# Design review: a minibinder against a 2OG-Fe dioxygenase family protein

The target is a 2OG-Fe dioxygenase family protein from Pseudomonadota.

Target sequence: MKDNDMNASAERISFESSANKDYLDNGYCVIDMPEMPQSLLNSFDYMPRDTHSPGRLREIRLTQYIGYWEEGEWFFATLPPRKYVQSADYIRLAEAGGVPRHREQIIGDPTPLIAAVLDQLPVQLDDMFQINVNQIRVIANKDYKGITVPEGPHRDGHEFSVIAVAKRHNVRGGETQVIDPKTREILFRTTLAENQAILIDDERYIHYATNIEPEEGDMGYRDIWVIEINRWHNRAYGPAHERASLA

Starting binder sequence: MRKRKKRLRKLFKFIREIEEFIEENGFSPEVLDDISDVLEERIDKFYPSGDVDFKEFFRRFRR

Folding the sequences together gives this model.
Amino acid sequence: MKDNDMNASAERISFESSANKDYLDNGYCVIDMPEMPQSLLNSFDYMPRDTHSPGRLREIRLTQYIGYWEEGEWFFATLPPRKYVQSADYIRLAEAGGVPRHREQIIGDPTPLIAAVLDQLPVQLDDMFQINVNQIRVIANKDYKGITVPEGPHRDGHEFSVIAVAKRHNVRGGETQVIDPKTREILFRTTLAENQAILIDDERYIHYATNIEPEEGDMGYRDIWVIEINRWHNRAYGPAHERASLA
Amino acid sequence: MRKRKKRLRKLFKFIREIEEFIEENGFSPEVLDDISDVLEERIDKFYPSGDVDFKEFFRRFRR
């Protein structure tokens, strides 16, 4: 048996050699996303309202995936729907007596977006990954600013976090900020354009986005994908994570 | 490499069958959580060296 041939093949296709250079240097980068099918863009319409924070105009879907690399491409499968608990949202829900809720599943297939992001990251090709895809519309109107990150600057405990802008309709604001957790200095800020994404080392940095408001008239909105990536054994969701968070 | 590929294909086929099973049955949120817990346990056991028993899994959740 010649196990050395297998090791040589793995080294030749390592993503570390092809990872985004700015990401390798800084732990974050901005990239252009592949063009999204119109049906996927249209699927932002009529999403359920996020009821976790009363007064916010936020609509959301969530689908969780598992993924792996093989022979030049990524493969994904959809994990069963499950209740979703974020550490910050859990604290607010517990104080209000609420229970974490199941999110509606994404309509269509966002996995090409996941593959595009993974191609830019310094991932190990022999790992399996747990991936969350959040589909989010934040709505602003003349009476309410659109709160993009209701929990404020935060870390979610993921290895990689990605914010990709699908649409900006009649809005100003929504500036993405990468923040040093020790000094609280803003190390990088940008207002992502449509079809741009920021990839962030979520173990290293805090991230935030400023609120939005209508550019003109009464209403505007910002559509984003938030993609959260962990190695399977390091996943931030599931029974083990939930037990540790509640203890 | 070829053993890893075969095991991963088998695992992902199983996960896709669970997706179909859920779509066909319309389970409550509580049952979906149970399905997820059992699946995660199986993936954790499978990843280093385990195998997956499709028939035993579905019998647990059959109505």

All structures and outcomes described here are computed predictions, and none has been checked by experiment.

## 1. D33P and L39D

The first mutant carries two replacements in the binder's second helix. D33 hydrogen-bonds to target H102 and the backbone of target K83, while L39 rests against target P80.

Predicted affinity falls sharply, and the starting design remains the parent sequence. No reliable binding pose emerges. Either change could be responsible: proline removes the hydrogen-bonding side chain and may distort the helix, while aspartate puts a charge into a nonpolar contact.

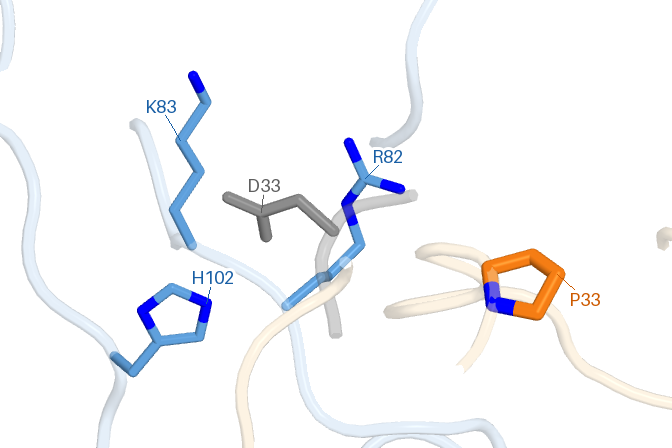
D33P laid onto the parent's pose, with the old side chain in gray, the new one in orange and target R82, K83 and H102 in blue. Here and below, any dashes link polar atoms that lie close in one sampled model; the text follows the consensus of the predictions, so the two can differ.

## 2. I43F

Binder I43, in the second helix, sits against target I66 and W232. Phenylalanine keeps the position hydrophobic but enlarges it.

This mutant is far inferior by the score and is set aside. Its placement on the target is uncertain. Since the replacement comes alone, a reasonable inference is that the space beside these target residues suits a compact, branched side chain better than a rigid ring.

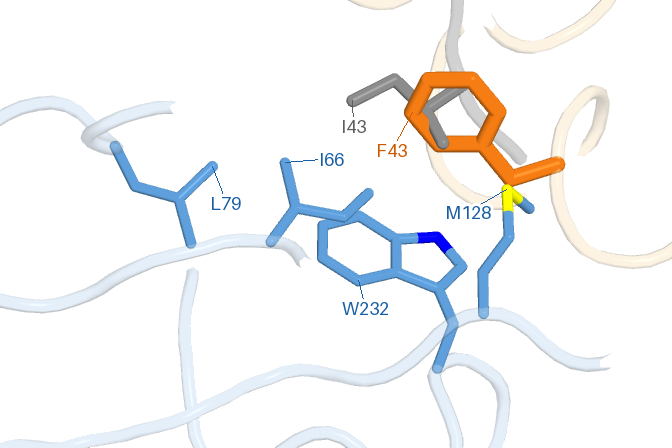
I43F with target I66, L79, M128 and W232.

## 3. I15L and D44W

In the binder's first helix, I15 touches target A77. In the second, D44 accepts a hydrogen bond from target W232 and forms a salt bridge with target R235. They become leucine and tryptophan, respectively.

The result is a large fall in predicted affinity, so neither replacement is kept. The complex is too uncertain to show new contacts. Losing the carboxylate is a plausible cause, although the change of shape at position 15 may also matter.

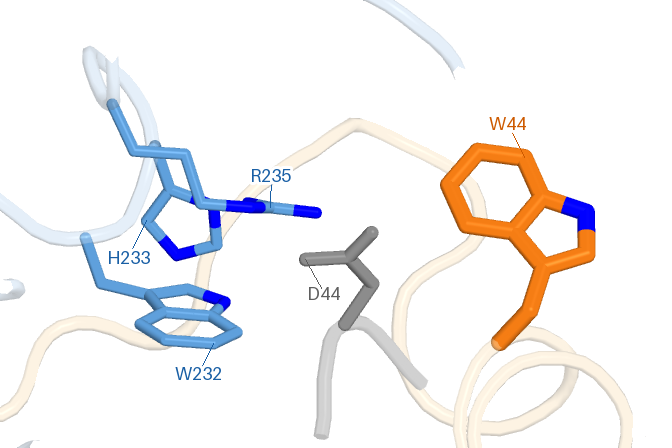
D44W overlaid on the parent's pose, near target W232, H233 and R235.

## 4. K5Y and D44Y

Tyrosines replace two charged binder residues. K5, in the first helix, forms salt bridges with target E70 and E71, and D44 pairs with target R235 while hydrogen-bonding to target W232.

By the score, the mutant is much inferior to the parent sequence, which stays. No dependable pose is found. Tyrosine can make hydrogen bonds but carries no charge, so the loss may come from removing ion pairs on both helices at once.

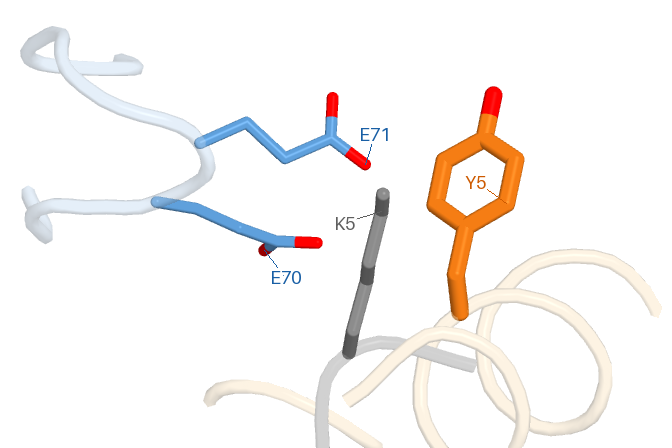
K5Y beside target E70 and E71.

## 5. L32M and S36E

These replacements lie a turn apart in the binder's second helix. L32 leans on target P81, while S36 hydrogen-bonds to that proline's backbone and touches target R82.

Predicted affinity falls steeply, and the pair is dropped. The binder has no well-defined position on the target. Serine lies close to the target's main chain, where a long, charged glutamate probably fits poorly, but its effect cannot be separated from that of the methionine.

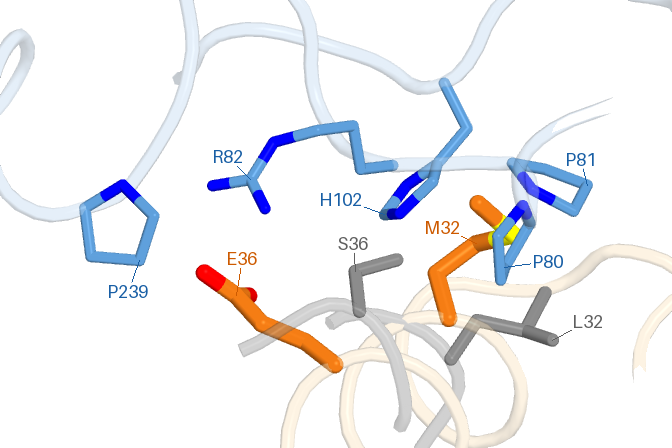
S36E and L32M laid onto the parent's pose, among target P80, P81, R82, H102 and P239.

## 6. I15F

Binder I15, which contacts target A77 from the first helix, is replaced by the larger phenylalanine.

The mutant proves far inferior by the score, so isoleucine is retained. The ring reaches target I66, A77 and L79, but binder I43 loses its contact with target I66. The added bulk may displace the second helix from its own packing site. A residue can gain neighbors while the interface as a whole suffers.

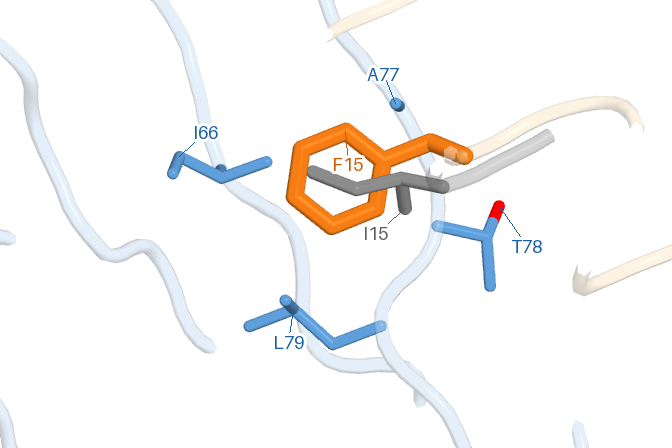
I15F with target I66, A77, T78 and L79.

## 7. F12Y and I18R

Both replacements are in the binder's first helix. F12 lies across target strand residues I66, G67, Y68, F76 and A77, whereas I18 only grazes target P80.

A large fall in predicted affinity leaves the parent sequence unchanged. There is no trustworthy pose to inspect. The closely surrounded ring may have no room or partner for a hydroxyl, or arginine at position 18 may disturb the binder's own packing.

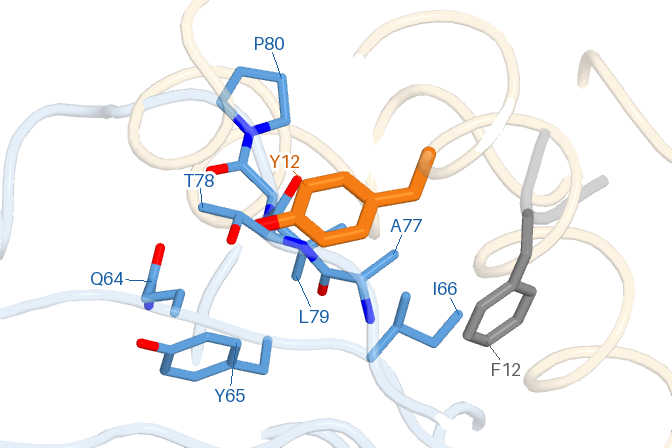
F12Y overlaid on the parent's pose, with target residues including I66, A77, T78 and L79.

## 8. D33W

Tryptophan replaces binder D33, which lies against target K83 and hydrogen-bonds to its backbone and to target H102.

This single replacement makes the design far inferior by the score, and it is rejected. The bound arrangement cannot be predicted with confidence. The result ties a loss directly to position 33, where a short hydrogen-bond acceptor probably suits the target's loops much better than a bulky indole.

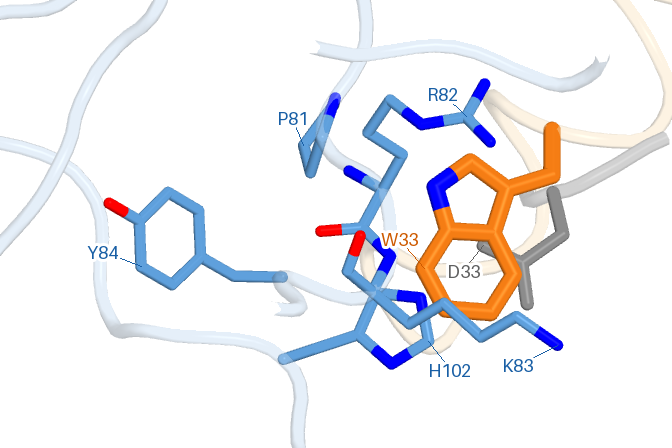
D33W laid onto the parent's pose, near target P81, R82, K83, Y84 and H102.

## 9. I18L and D33Y

Binder I18, marginally in contact with target P80, becomes leucine. Binder D33, the partner of target K83 and H102, becomes tyrosine.

Predicted affinity falls far below that of the parent sequence, and both replacements are discarded. No convincing complex is modelled. Given the behavior of D33W, another aromatic residue at position 33 is the likelier cause, though I18L is not tested alone.

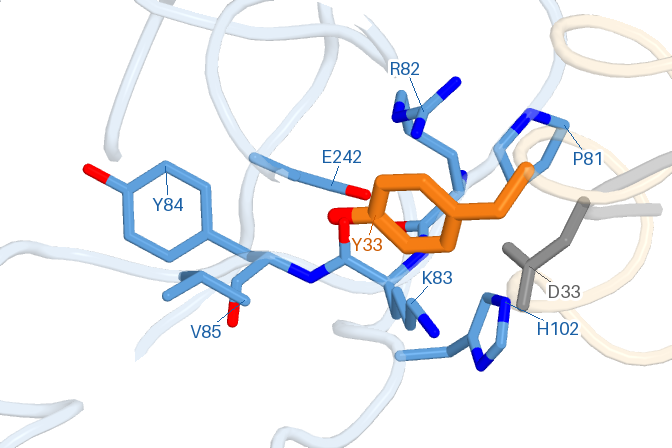
D33Y overlaid on the parent's pose, with target residues including R82, K83, Y84 and H102.

## 10. D33N and D44S

Two binder aspartates give way to small, neutral polar residues. D33 engages target K83 and H102, and D44 engages target W232 and R235, farther along the second helix.

The mutant is greatly inferior by the score, so both aspartates stay. Its pose is unresolved. Neither replacement adds appreciable bulk, which suggests that the charge or hydrogen-bonding pattern of a carboxylate matters at one or both sites.

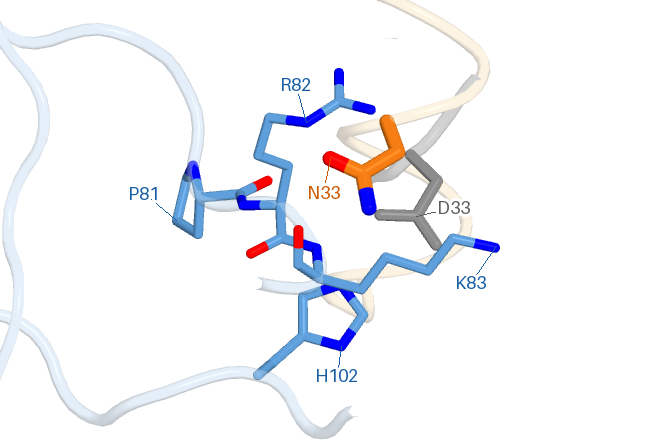
D33N laid onto the parent's pose, beside target P81, R82, K83 and H102.

## 11. P29H and D44F

Binder P29, near the start of the second helix, touches target H102 and hydrogen-bonds to it through the backbone. It becomes histidine, while phenylalanine replaces binder D44, the partner of target W232 and R235.

Predicted affinity falls heavily, and the parent sequence stands. No reliable contacts can be assigned. Every mutant lacking D44 fares badly, consistent with a need for its salt bridge, but each also carries a second replacement.

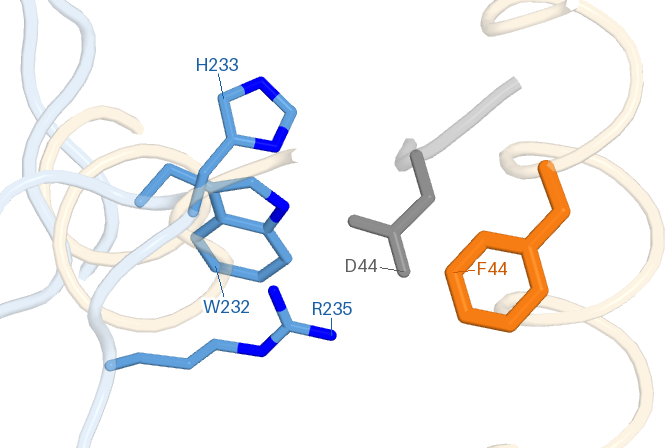
D44F overlaid on the parent's pose, near target W232, H233 and R235.

## 12. Y47E

Binder Y47, in the second helix, rests on target M128. The replacement exchanges its aromatic ring for an acidic side chain.

Predicted affinity rises, and Y47E joins the parent sequence. E47 makes no consistent contact with the target in this model, so the contacts do not explain the gain. One possibility is that glutamate, which favors helices and tolerates solvent, helps the binder hold its shape.

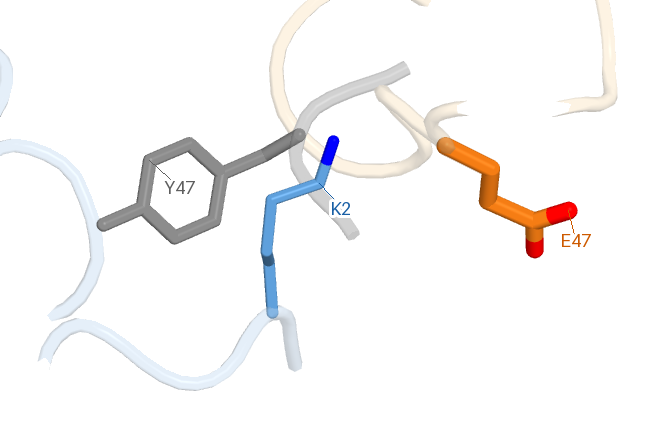
Y47E, with the old binder laid onto the new pose and target K2 drawn.

## 13. R4E and R9Y

Two arginines in the binder's first helix are replaced. In the current parent sequence, R4 only brushes target N4 and D126, while R9 forms a salt bridge with target E70.

By the score this mutant is far inferior, and the arginines are kept. It has no clear docking position. The replacements remove an ion pair and make this end of the helix less positive, which probably suits the nearby acidic target residues poorly.

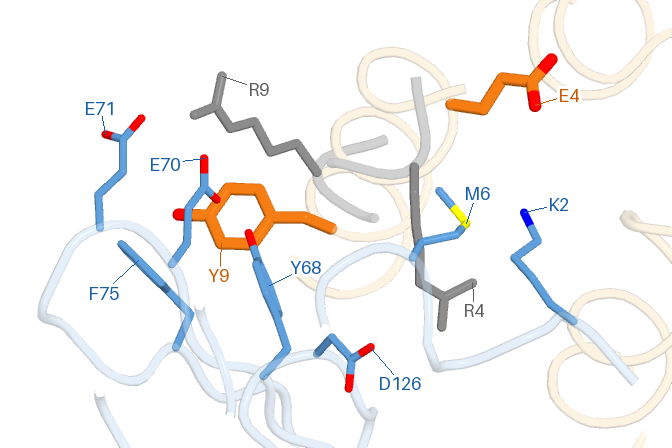
R9Y and R4E laid onto the parent's pose, with target residues including Y68, E70, E71 and D126.

## 14. L8R

Binder L8 makes nonpolar contacts from the first helix to target Y68 and M128. Arginine brings a longer side chain with a charged tip.

Predicted affinity falls, though less drastically than for the preceding mutant, and leucine stays. R8 still touches both target residues and adds a hydrogen bond to the backbone of target D126. That bond may not repay the cost of confining a flexible, charged group beside a hydrophobic patch.

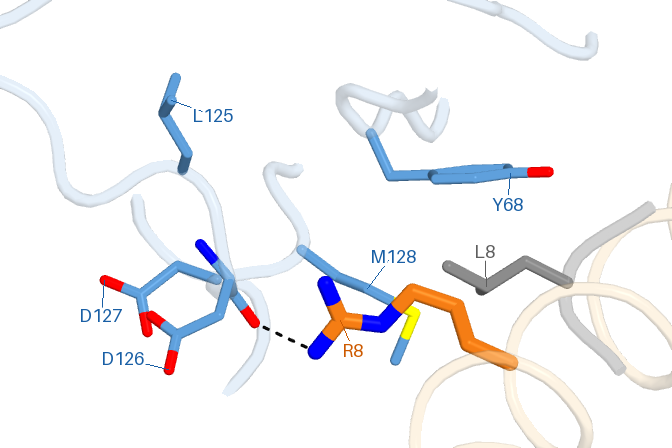
L8R with target Y68, L125, D126, D127 and M128.

## 15. P29D and E40D

Aspartate goes into two positions of the binder's second helix. P29 sits against target H102, while E40 forms salt bridges with target R82 and R235 and touches target W232.

The mutant is superior by the score and becomes the parent sequence. D29 keeps the contact with target H102 and makes a backbone hydrogen bond to it, as proline does in the starting design. D40 retains target R82 and W232 but lacks the R235 bridge in this model. Elsewhere, binder S36 gains a hydrogen bond to the backbone of target P80, and binder L11 loses touch with target M128.

The shorter acid at position 40 may let the helix sit closer, and aspartate near a helix's N-terminus often stabilizes it. Neither replacement can be credited alone.

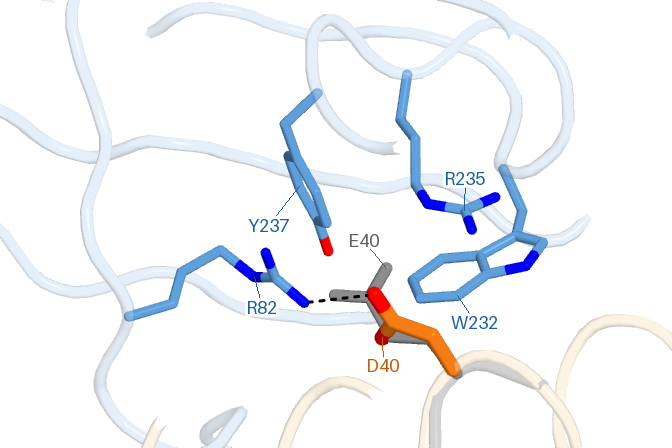
E40D with target R82, W232, R235 and Y237.

## 16. S36A and P48R

Binder S36 now hydrogen-bonds to the backbone of target P80 and P81 and touches target R82. It becomes alanine. Binder P48, later in the second helix and without a consistent target contact, becomes arginine.

With this pair predicted affinity rises, and both replacements are carried forward. A36 nestles against target P80 and R82, with a backbone hydrogen bond to the latter, while R48 finds no lasting partner. Binder M1, L11 and I15 gain contacts with target F15, M128 and I66, respectively.

Small size may matter more than the hydroxyl at position 36, which also fits the poor result of the mutant containing S36E. Removing a helical proline could equally contribute.

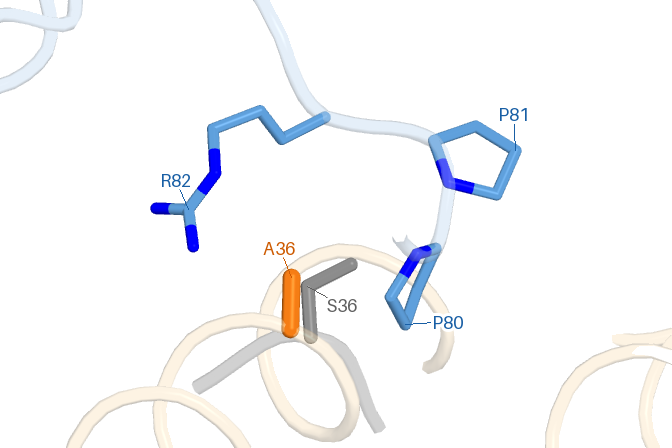
S36A beside target P80, P81 and R82.

## 17. E19K

Binder E19, in the first helix, lies against target T78. Lysine reverses its charge.

Predicted affinity is essentially unchanged, and the parent sequence keeps glutamate. K19 touches the same threonine, suggesting that this contact relies on the aliphatic stem both side chains share and little on their charge.

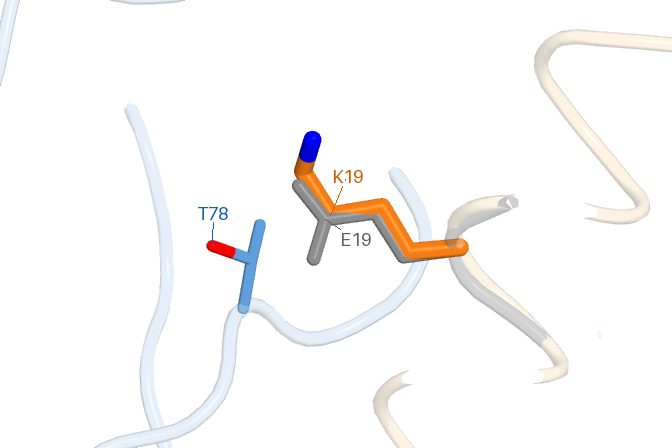
E19K next to target T78.

## The resulting design

The best design is mutant 16, which carries P29D, S36A, E40D, Y47E and P48R. It is far superior to the starting design by the score, and its interface is predicted with confidence. In this model, binder D40 bridges to both target R82 and R235 and hydrogen-bonds to target Y237, while binder F46 and E47 touch target M128.

Final binder sequence: MRKRKKRLRKLFKFIREIEEFIEENGFSDEVLDDIADVLDERIDKFERSGDVDFKEFFRRFRR

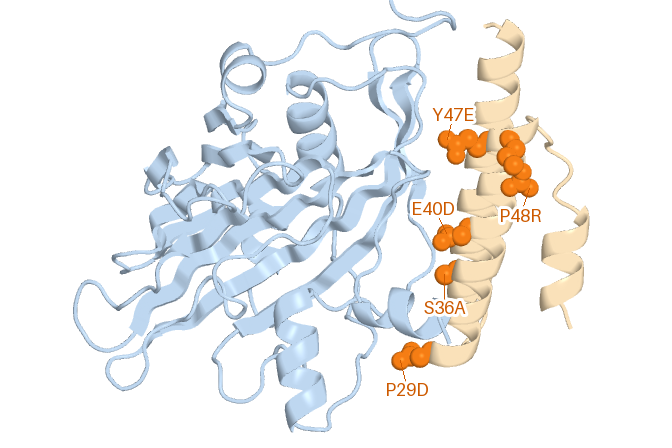
The whole final complex, with the target in pale blue, the binder in pale orange and side chains that differ from the start as orange spheres.

## What this target wants from a binder

The predictions favor a closely fitted hydrophobic center. Binder L8, F12, I15 and I43 cover the surface formed by target I66, Y68, A77, M128 and W232, while binder I22, L32, I35 and L39 surround target P80 and P81. Phenylalanine at binder position 15 or 43 and arginine at position 8 are each disfavored on their own. The case for retaining F12 and L39 rests on their contacts and on paired replacements.

Around that center, the models favor complementary charges. Basic binder residues K5 and R9 face target E71 and E70. Acidic binder residues D33, D37, D40 and D44 face target R82, K83, H102 and R235. Aspartates 33 and 44 appear worth preserving against both aromatic and neutral polar replacements, though only D33W is tested in isolation.

The favored second helix has a small residue at position 36 and aspartates at 29 and 40, together with E47 and R48. Of these, only the benefit of E47 is isolated. Binder position 19 accepts either charge. Overall, the predictions favor compact side chains and preserved ion pairs, and they argue against enlarging interface residues merely to reach more of the target.